Scientist: The target is an O-acetyl-ADP-ribose deacetylase 1-like protein from Endopterygota, or possibly one domain of it.

Target sequence: MSNKELDFDKYLDQLRRTSISSEDRKIKEVFGDLFACPDEYSLAHCVAEDLSMGKGIAKAFKSKFKEVESLKGQRRKAGGVATLEVGDKRFIYYLVTKKESTAKPTYSSLHKSITGMKEHMVENDIKKLAMPRIGCGLDRLEWRDVSLILEDIFKDVTCDIVVYNNREFENKKSDKPNQKKGKKDNKSKKR

Starting binder: QLFGLSEEEAIRFVNYLEDQMIKELLKMKKENPDITDETMEEYEEIIEDIMNDIRKIFEDYYNQ

Computed backbone of the complex, before any changes:
Amino acid sequence: MSNKELDFDKYLDQLRRTSISSEDRKIKEVFGDLFACPDEYSLAHCVAEDLSMGKGIAKAFKSKFKEVESLKGQRRKAGGVATLEVGDKRFIYYLVTKKESTAKPTYSSLHKSITGMKEHMVENDIKKLAMPRIGCGLDRLEWRDVSLILEDIFKDVTCDIVVYNNREFENKKSDKPNQKKGKKDNKSKKR
Amino acid sequence: QLFGLSEEEAIRFVNYLEDQMIKELLKMKKENPDITDETMEEYEEIIEDIMNDIRKIFEDYYNQ
Repeated sequence: MSNKELDFDKYLDQLRRTSISSEDRKIKEVFGDLFACPDEYSLAHCVAEDLSMGKGIAKAFKSKFKEVESLKGQRRKAGGVATLEVGDKRFIYYLVTKKESTAKPTYSSLHKSITGMKEHMVENDIKKLAMPRIGCGLDRLEWRDVSLILEDIFKDVTCDIVVYNNREFENKKSDKPNQKKGKKDNKSKKR
Repeated sequence: QLFGLSEEEAIRFVNYLEDQMIKELLKMKKENPDITDETMEEYEEIIEDIMNDIRKIFEDYYNQ
């Protein structure tokens, strides 16, 4: 374990002791499909330095937004953030949290990446951000701790941050509207 | 108010359950090192599929 990992454990311990009531939290969690969020929201997700994006929600980001060579040209290392402008005041933030796709992120690298994203948001007047539960699953970071980090980094910033708790990926035909076969698509009338 | 839960409480409950299932999966890998990373990803996908079906049920309830 690196010395930065040990120092970060103390930081997390302090965050865990400083409780925040649910009504004071800036980060909102909802059910729903991240990619169905309003277009005014910039998006974020985690990637490795090689930008392979071959698994999980990163695969959907790669398919929808492409531009991998432009992102590689930014030469971000773990702890960095790559950016893609996709509309007027709308960005996709690629939080570079690990060196290789097979590596594991650290809380320190995630914190640095999120901090870089916050700085870019402030510089570009980006006030609406949506993301999945980053760092979870086999990446082994605890969402409770990640959410505390997010709250701490954004505590002094006026912004609307929404975390989507639906992992519909492109491969699962997420194109269909919320209406089922018996209810029909949103673009057609209900039966 | 499904089971007396707000939407926020339901999100926390479903996420807690998923996190516990992932923790058991990681424990299984630790106890059985021969399980490949590829197999672990397959098991995680199964967990995620199950949990997303559950999330859809909750989403439909709270967004009526």

Colleague: All the structures and binding outcomes here are computed predictions, not measurements.

Scientist: The first trial pairs E7K with E48R. The binder's E7 rests on the target's F31, while E48 grazes the target's R167 and F169. What happens to predicted binding?

Colleague: It gets weaker, and no reliable pose emerges. An arginine beside the target's R167 may be repelled, but either mutation could be responsible. We keep the starting design as the parent sequence.

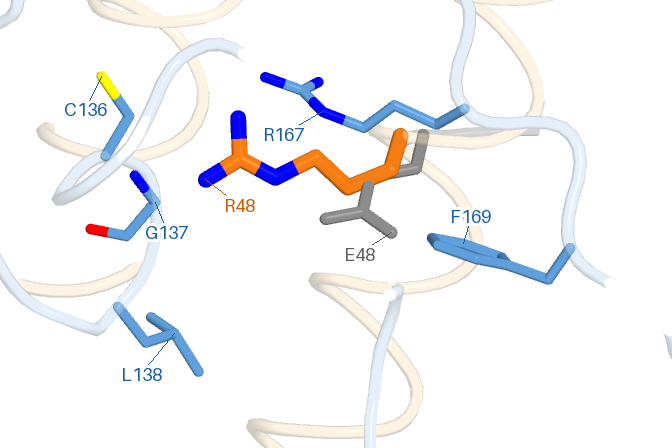
E48R near the target's R167 and F169, with the variant overlaid on the parent's pose, the old side chain gray, the new one orange and target residues blue. These views use one predicted model apiece and draw its polar contacts as dashes; a bond that most other predictions lack is treated as absent in the text.

Scientist: The binder's M40 lies against the target's L138. Is M40L predicted to bind less well than the parent sequence?

Colleague: No, about as well. Leucine only brushes L138, so close packing there seems dispensable. M40 stays.

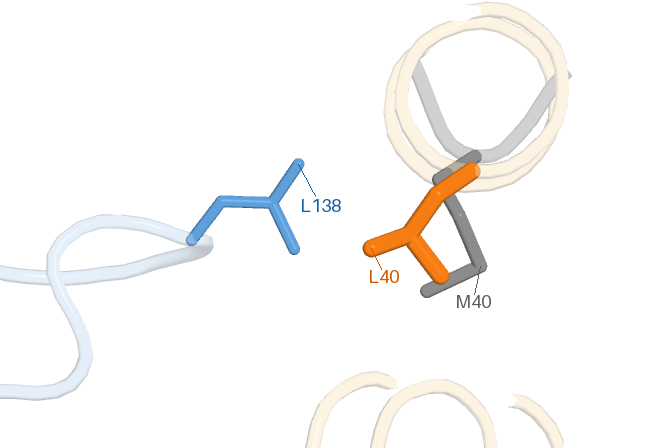
M40L beside the target's L138.

Scientist: Next come I22F and F58V. The binder's I22 sits on the target's G137, and F58 on its F31. Tell me plainly whether the pair helps or harms.

Colleague: It harms predicted binding, leaving no dependable pose. Phenylalanine may crowd the glycine loop, or valine may be too short to cover F31. We can't separate the two, and neither is kept.

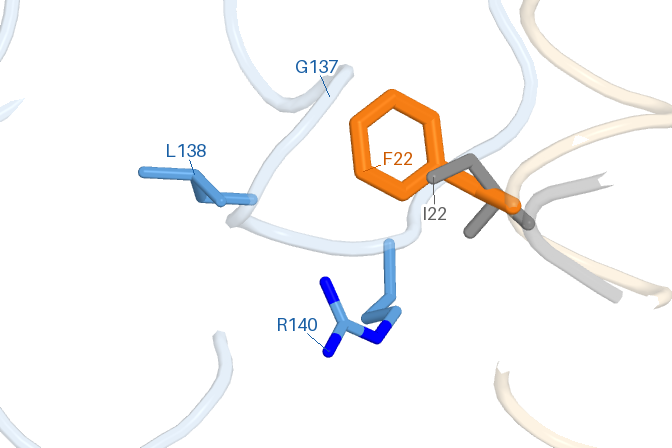
I22F with the target's G137, L138 and R140.

Scientist: Now E48Y with D49E. The binder's E48 skims the target's R167 and F169, and D49 forms a salt bridge with its K172. Does this variant hold on more tightly?

Colleague: Yes, according to the prediction. Y48 settles against R167 and F169, while E49 has no lasting contact. The binder's E18, E45 and N52 also gain packing on the target's R167, F169 and N166, respectively. An aromatic ring suits both arginine and phenylalanine, so tyrosine is a plausible cause, though it isn't tested alone. Both mutations enter the parent sequence.

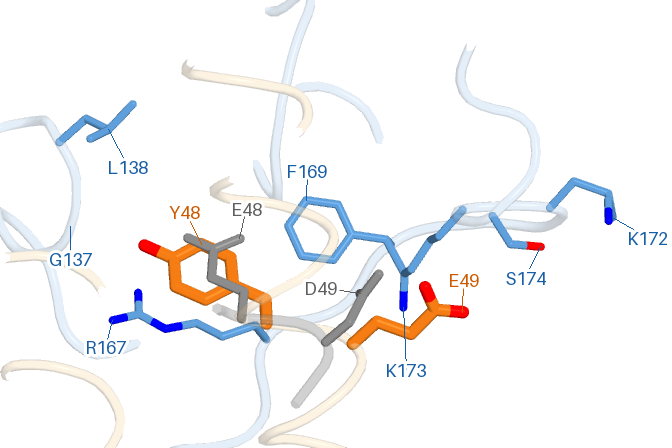
E48Y and D49E with the target's R167, F169 and K172.

Scientist: Consider E7F with R55L. The binder's E7 touches the target's F31. Its R55 packs against F31, N165 and N166 and hydrogen-bonds to the N165 backbone, close to the positive R133 and R167. Does affinity go up or down?

Colleague: Far down, in the prediction, with no trustworthy pose. Leucine removes the like-charge pairing but can't make that hydrogen bond, which may matter more. E7F could also be to blame. Both are dropped.

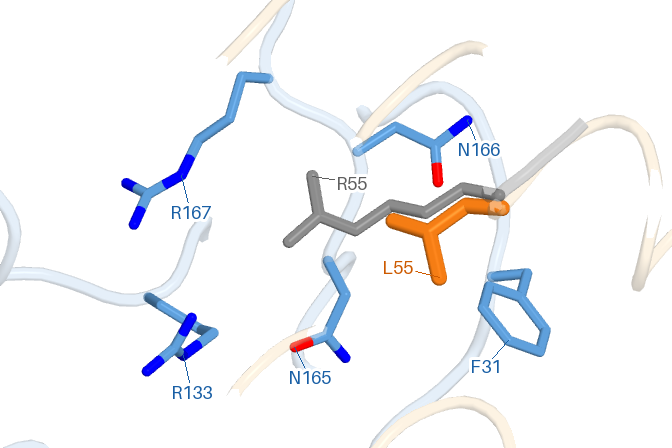
R55L near the target's F31, R133 and N165, with the variant overlaid on the parent's pose.

Scientist: The binder's E45 leans on the target's F169. Is E45D bad news for binding?

Colleague: No, good news: predicted binding rises. D45 keeps F169, adds packing on the target's E170 and hydrogen-bonds to its backbone. The binder's Y48 also gains a hydrogen bond to R167. The shorter side chain probably positions its carboxylate better against this loop. D45 is carried forward.

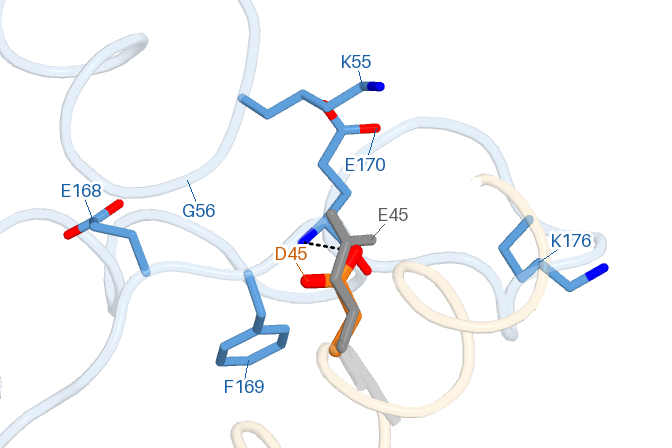
E45D with the target's E168, F169 and E170.

Scientist: The binder's D60 has no persistent contact with the target. What happens if we go with D60Q?

Colleague: Predicted binding gets much weaker. Q60 finds no partner either, yet the binder's D45 and Y48 lose their hydrogen bonds to the target's E170 and R167. Local contacts don't explain this, so any effect is presumably indirect. We retain D60.

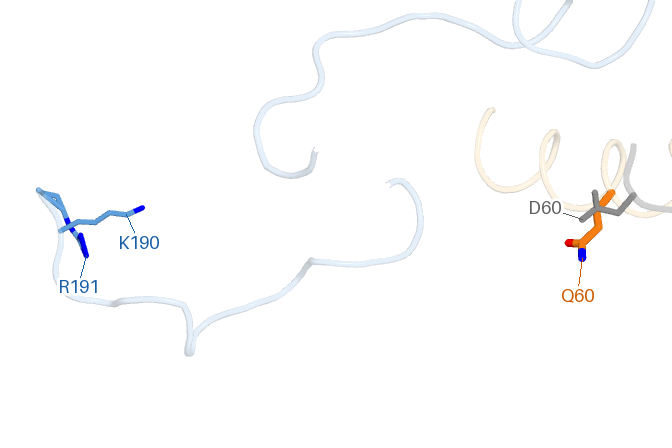
D60Q with the target's K190 and R191.

Scientist: The binder's N52 packs against the target's N166 and F169 and hydrogen-bonds to the R167 backbone. Does N52P bind less well than the parent sequence?

Colleague: Yes, far less well in the model, which finds no convincing pose. Proline can't donate that hydrogen bond and probably distorts the second helix. N52 remains.

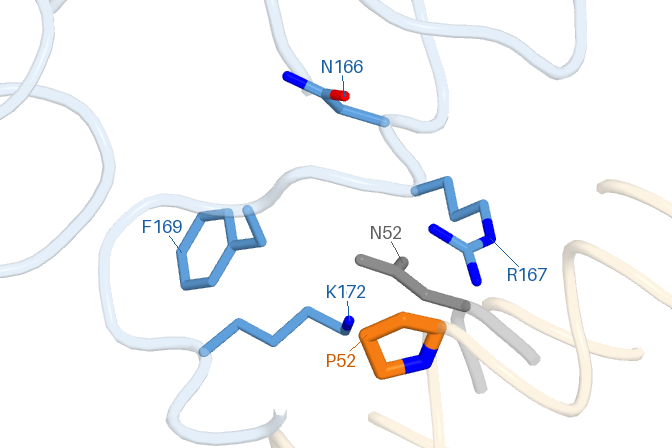
N52P with the target's N166, R167 and F169.

Scientist: The binder's R12 only just reaches the target's S22. Does R12Y help or harm?

Colleague: It's predicted to harm. Tyrosine makes no stable contact, and the binder's D19 ends up near the target's similarly charged E142. That might be unfavorable, but the contacts offer no clear explanation. The parent sequence stands.

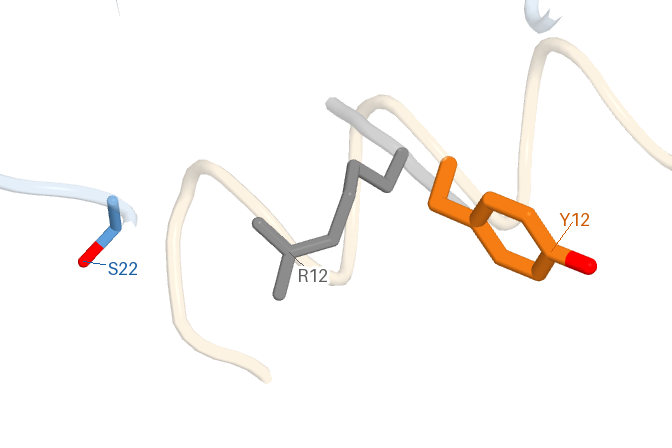
R12Y near the target's S22.

Scientist: Back to the binder's D60, which has no regular partner on the target. Does D60R tighten the grip?

Colleague: Seemingly not; the modelled grip loosens greatly. R60 also lacks steady contacts, and the binder's Y48 again loses its hydrogen bond to the target's R167. Since both glutamine and arginine do badly, the negative charge may matter, perhaps through long-range attraction to the target's basic tail. D60 stays.

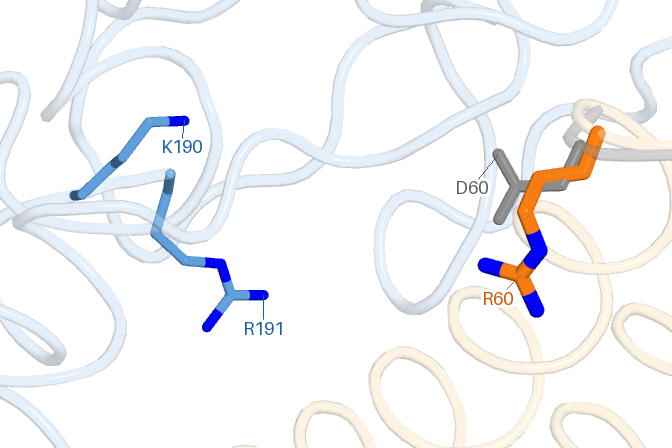
D60R with the target's K190 and R191.

Scientist: Take E49G with E59L. In the parent sequence, E49 now rests on the target's F169, and E59 on its F31. I'd welcome your opinion on which way affinity moves.

Colleague: Sharply down, as computed. L59 still meets F31, and the binder's V14 joins it, but G49 loses its contact. The binder's D45 also gives up its F169 packing and its bond to E170. Glycine may loosen the helix facing that loop, though the mutations aren't isolated. Neither is adopted.

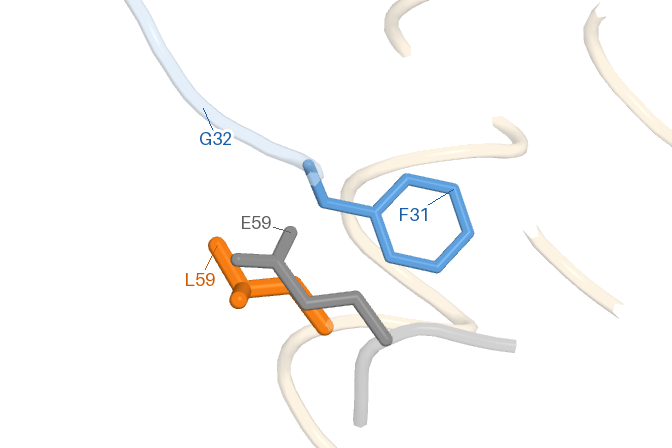
E59L with the target's F31 and G32.

Scientist: The binder's E18 forms salt bridges with the target's R133 and R167, and also packs on R167. Is E18Q bad news?

Colleague: Yes, predicted binding suffers badly. Q18 hydrogen-bonds to the target's N165 instead, and the salt bridges vanish. So do the binder's hydrogen bonds from D45 and Y48, and L26's packing on the target's L138. Glutamine is similar in size but neutral, which suggests this arginine-rich spot needs the charge. We keep E18.

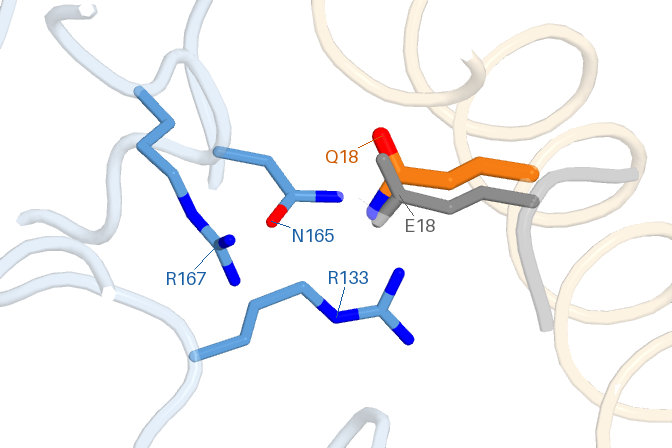
E18Q with the target's R133, N165 and R167.

Scientist: The binder's N15 hydrogen-bonds to the target's E29 and N165 and lies against R133. What happens with N15R?

Colleague: Binding is expected to weaken. R15 gains a salt bridge to E29 and packs on the target's R133 and W143. However, its bond to N165 goes, as do the salt bridges from the binder's D19 to R133 and K23 to E142. The long, positive side chain probably disturbs that network. N15 is retained.

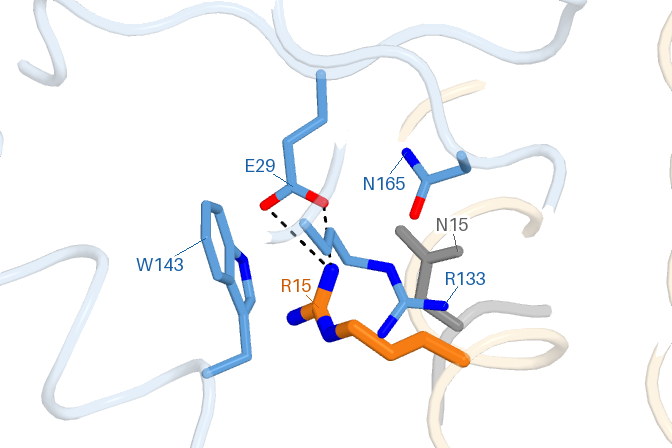
N15R with the target's E29, R133, W143 and N165.

Scientist: The binder's E7 still packs against the target's F31. Does E7N bind less well than the parent sequence?

Colleague: No, it's predicted to bind better. N7 hardly reaches F31, and the binder's E18 loses its salt bridge to the target's R133, so the contacts don't account for the gain. N7 joins the parent sequence.

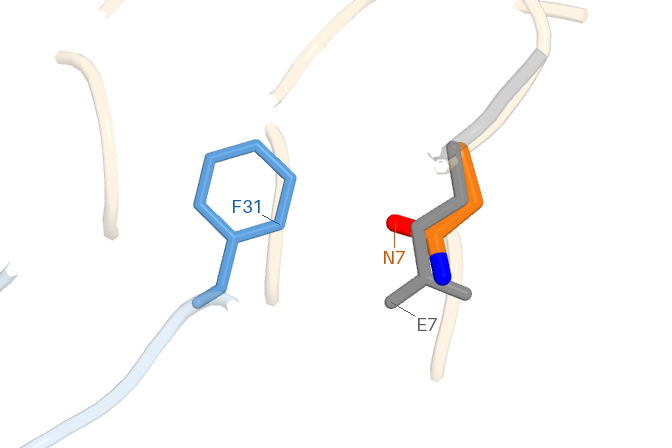
E7N beside the target's F31.

Scientist: The binder's F58 also sits against the target's F31. Does F58M help or harm?

Colleague: It harms, the prediction says. M58 still touches F31, and the binder's E18 regains its bridge to the target's R133. A flexible methionine probably fits against F31 less well than another ring does. F58 stays.

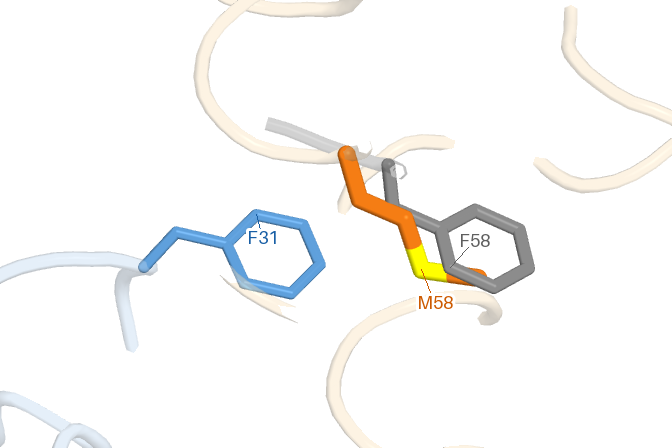
F58M beside the target's F31.

Scientist: Which design comes out best overall?

Colleague: The one carrying E7N, E45D, E48Y and D49E. It's predicted to bind far better than the start, with a confidently modelled interface.

Final binder: QLFGLSNEEAIRFVNYLEDQMIKELLKMKKENPDITDETMEEYEDIIYEIMNDIRKIFEDYYNQ

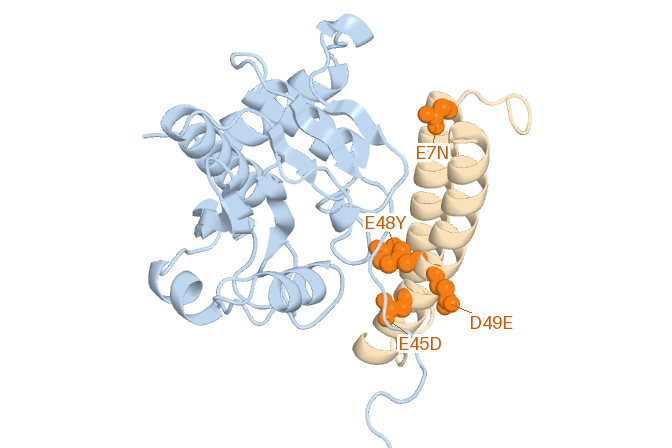
The final complex, with the target pale blue, the binder pale orange and side chains that differ from the start as orange spheres.

Scientist: So what does this target want from a binder?

Colleague: The predictions favor surrounding its F31 with the binder's A10, I11, R55, E59 and an aromatic F58. Near the target's R133, N165 and R167, they favor a compact, polar N15 and a negative E18, with D19 and K23 bridging to R133 and E142.

Along the target's loop from N165 to E170, they favor a short, acidic D45, an aromatic Y48 paired with E49, and backbone hydrogen bonds from N52 and R55. The binder's I22, M40 and E44 cover the target's G137 and L138, where leucine can replace M40. Asparagine is preferred to glutamate at binder position 7, for unclear reasons.

The predictions argue against neutralizing E18, putting arginine at 15 or proline at 52, and, less certainly, glycine at 49. They also warn against treating residues with little contact as free to change, since replacing either R12 or D60 weakens modelled binding.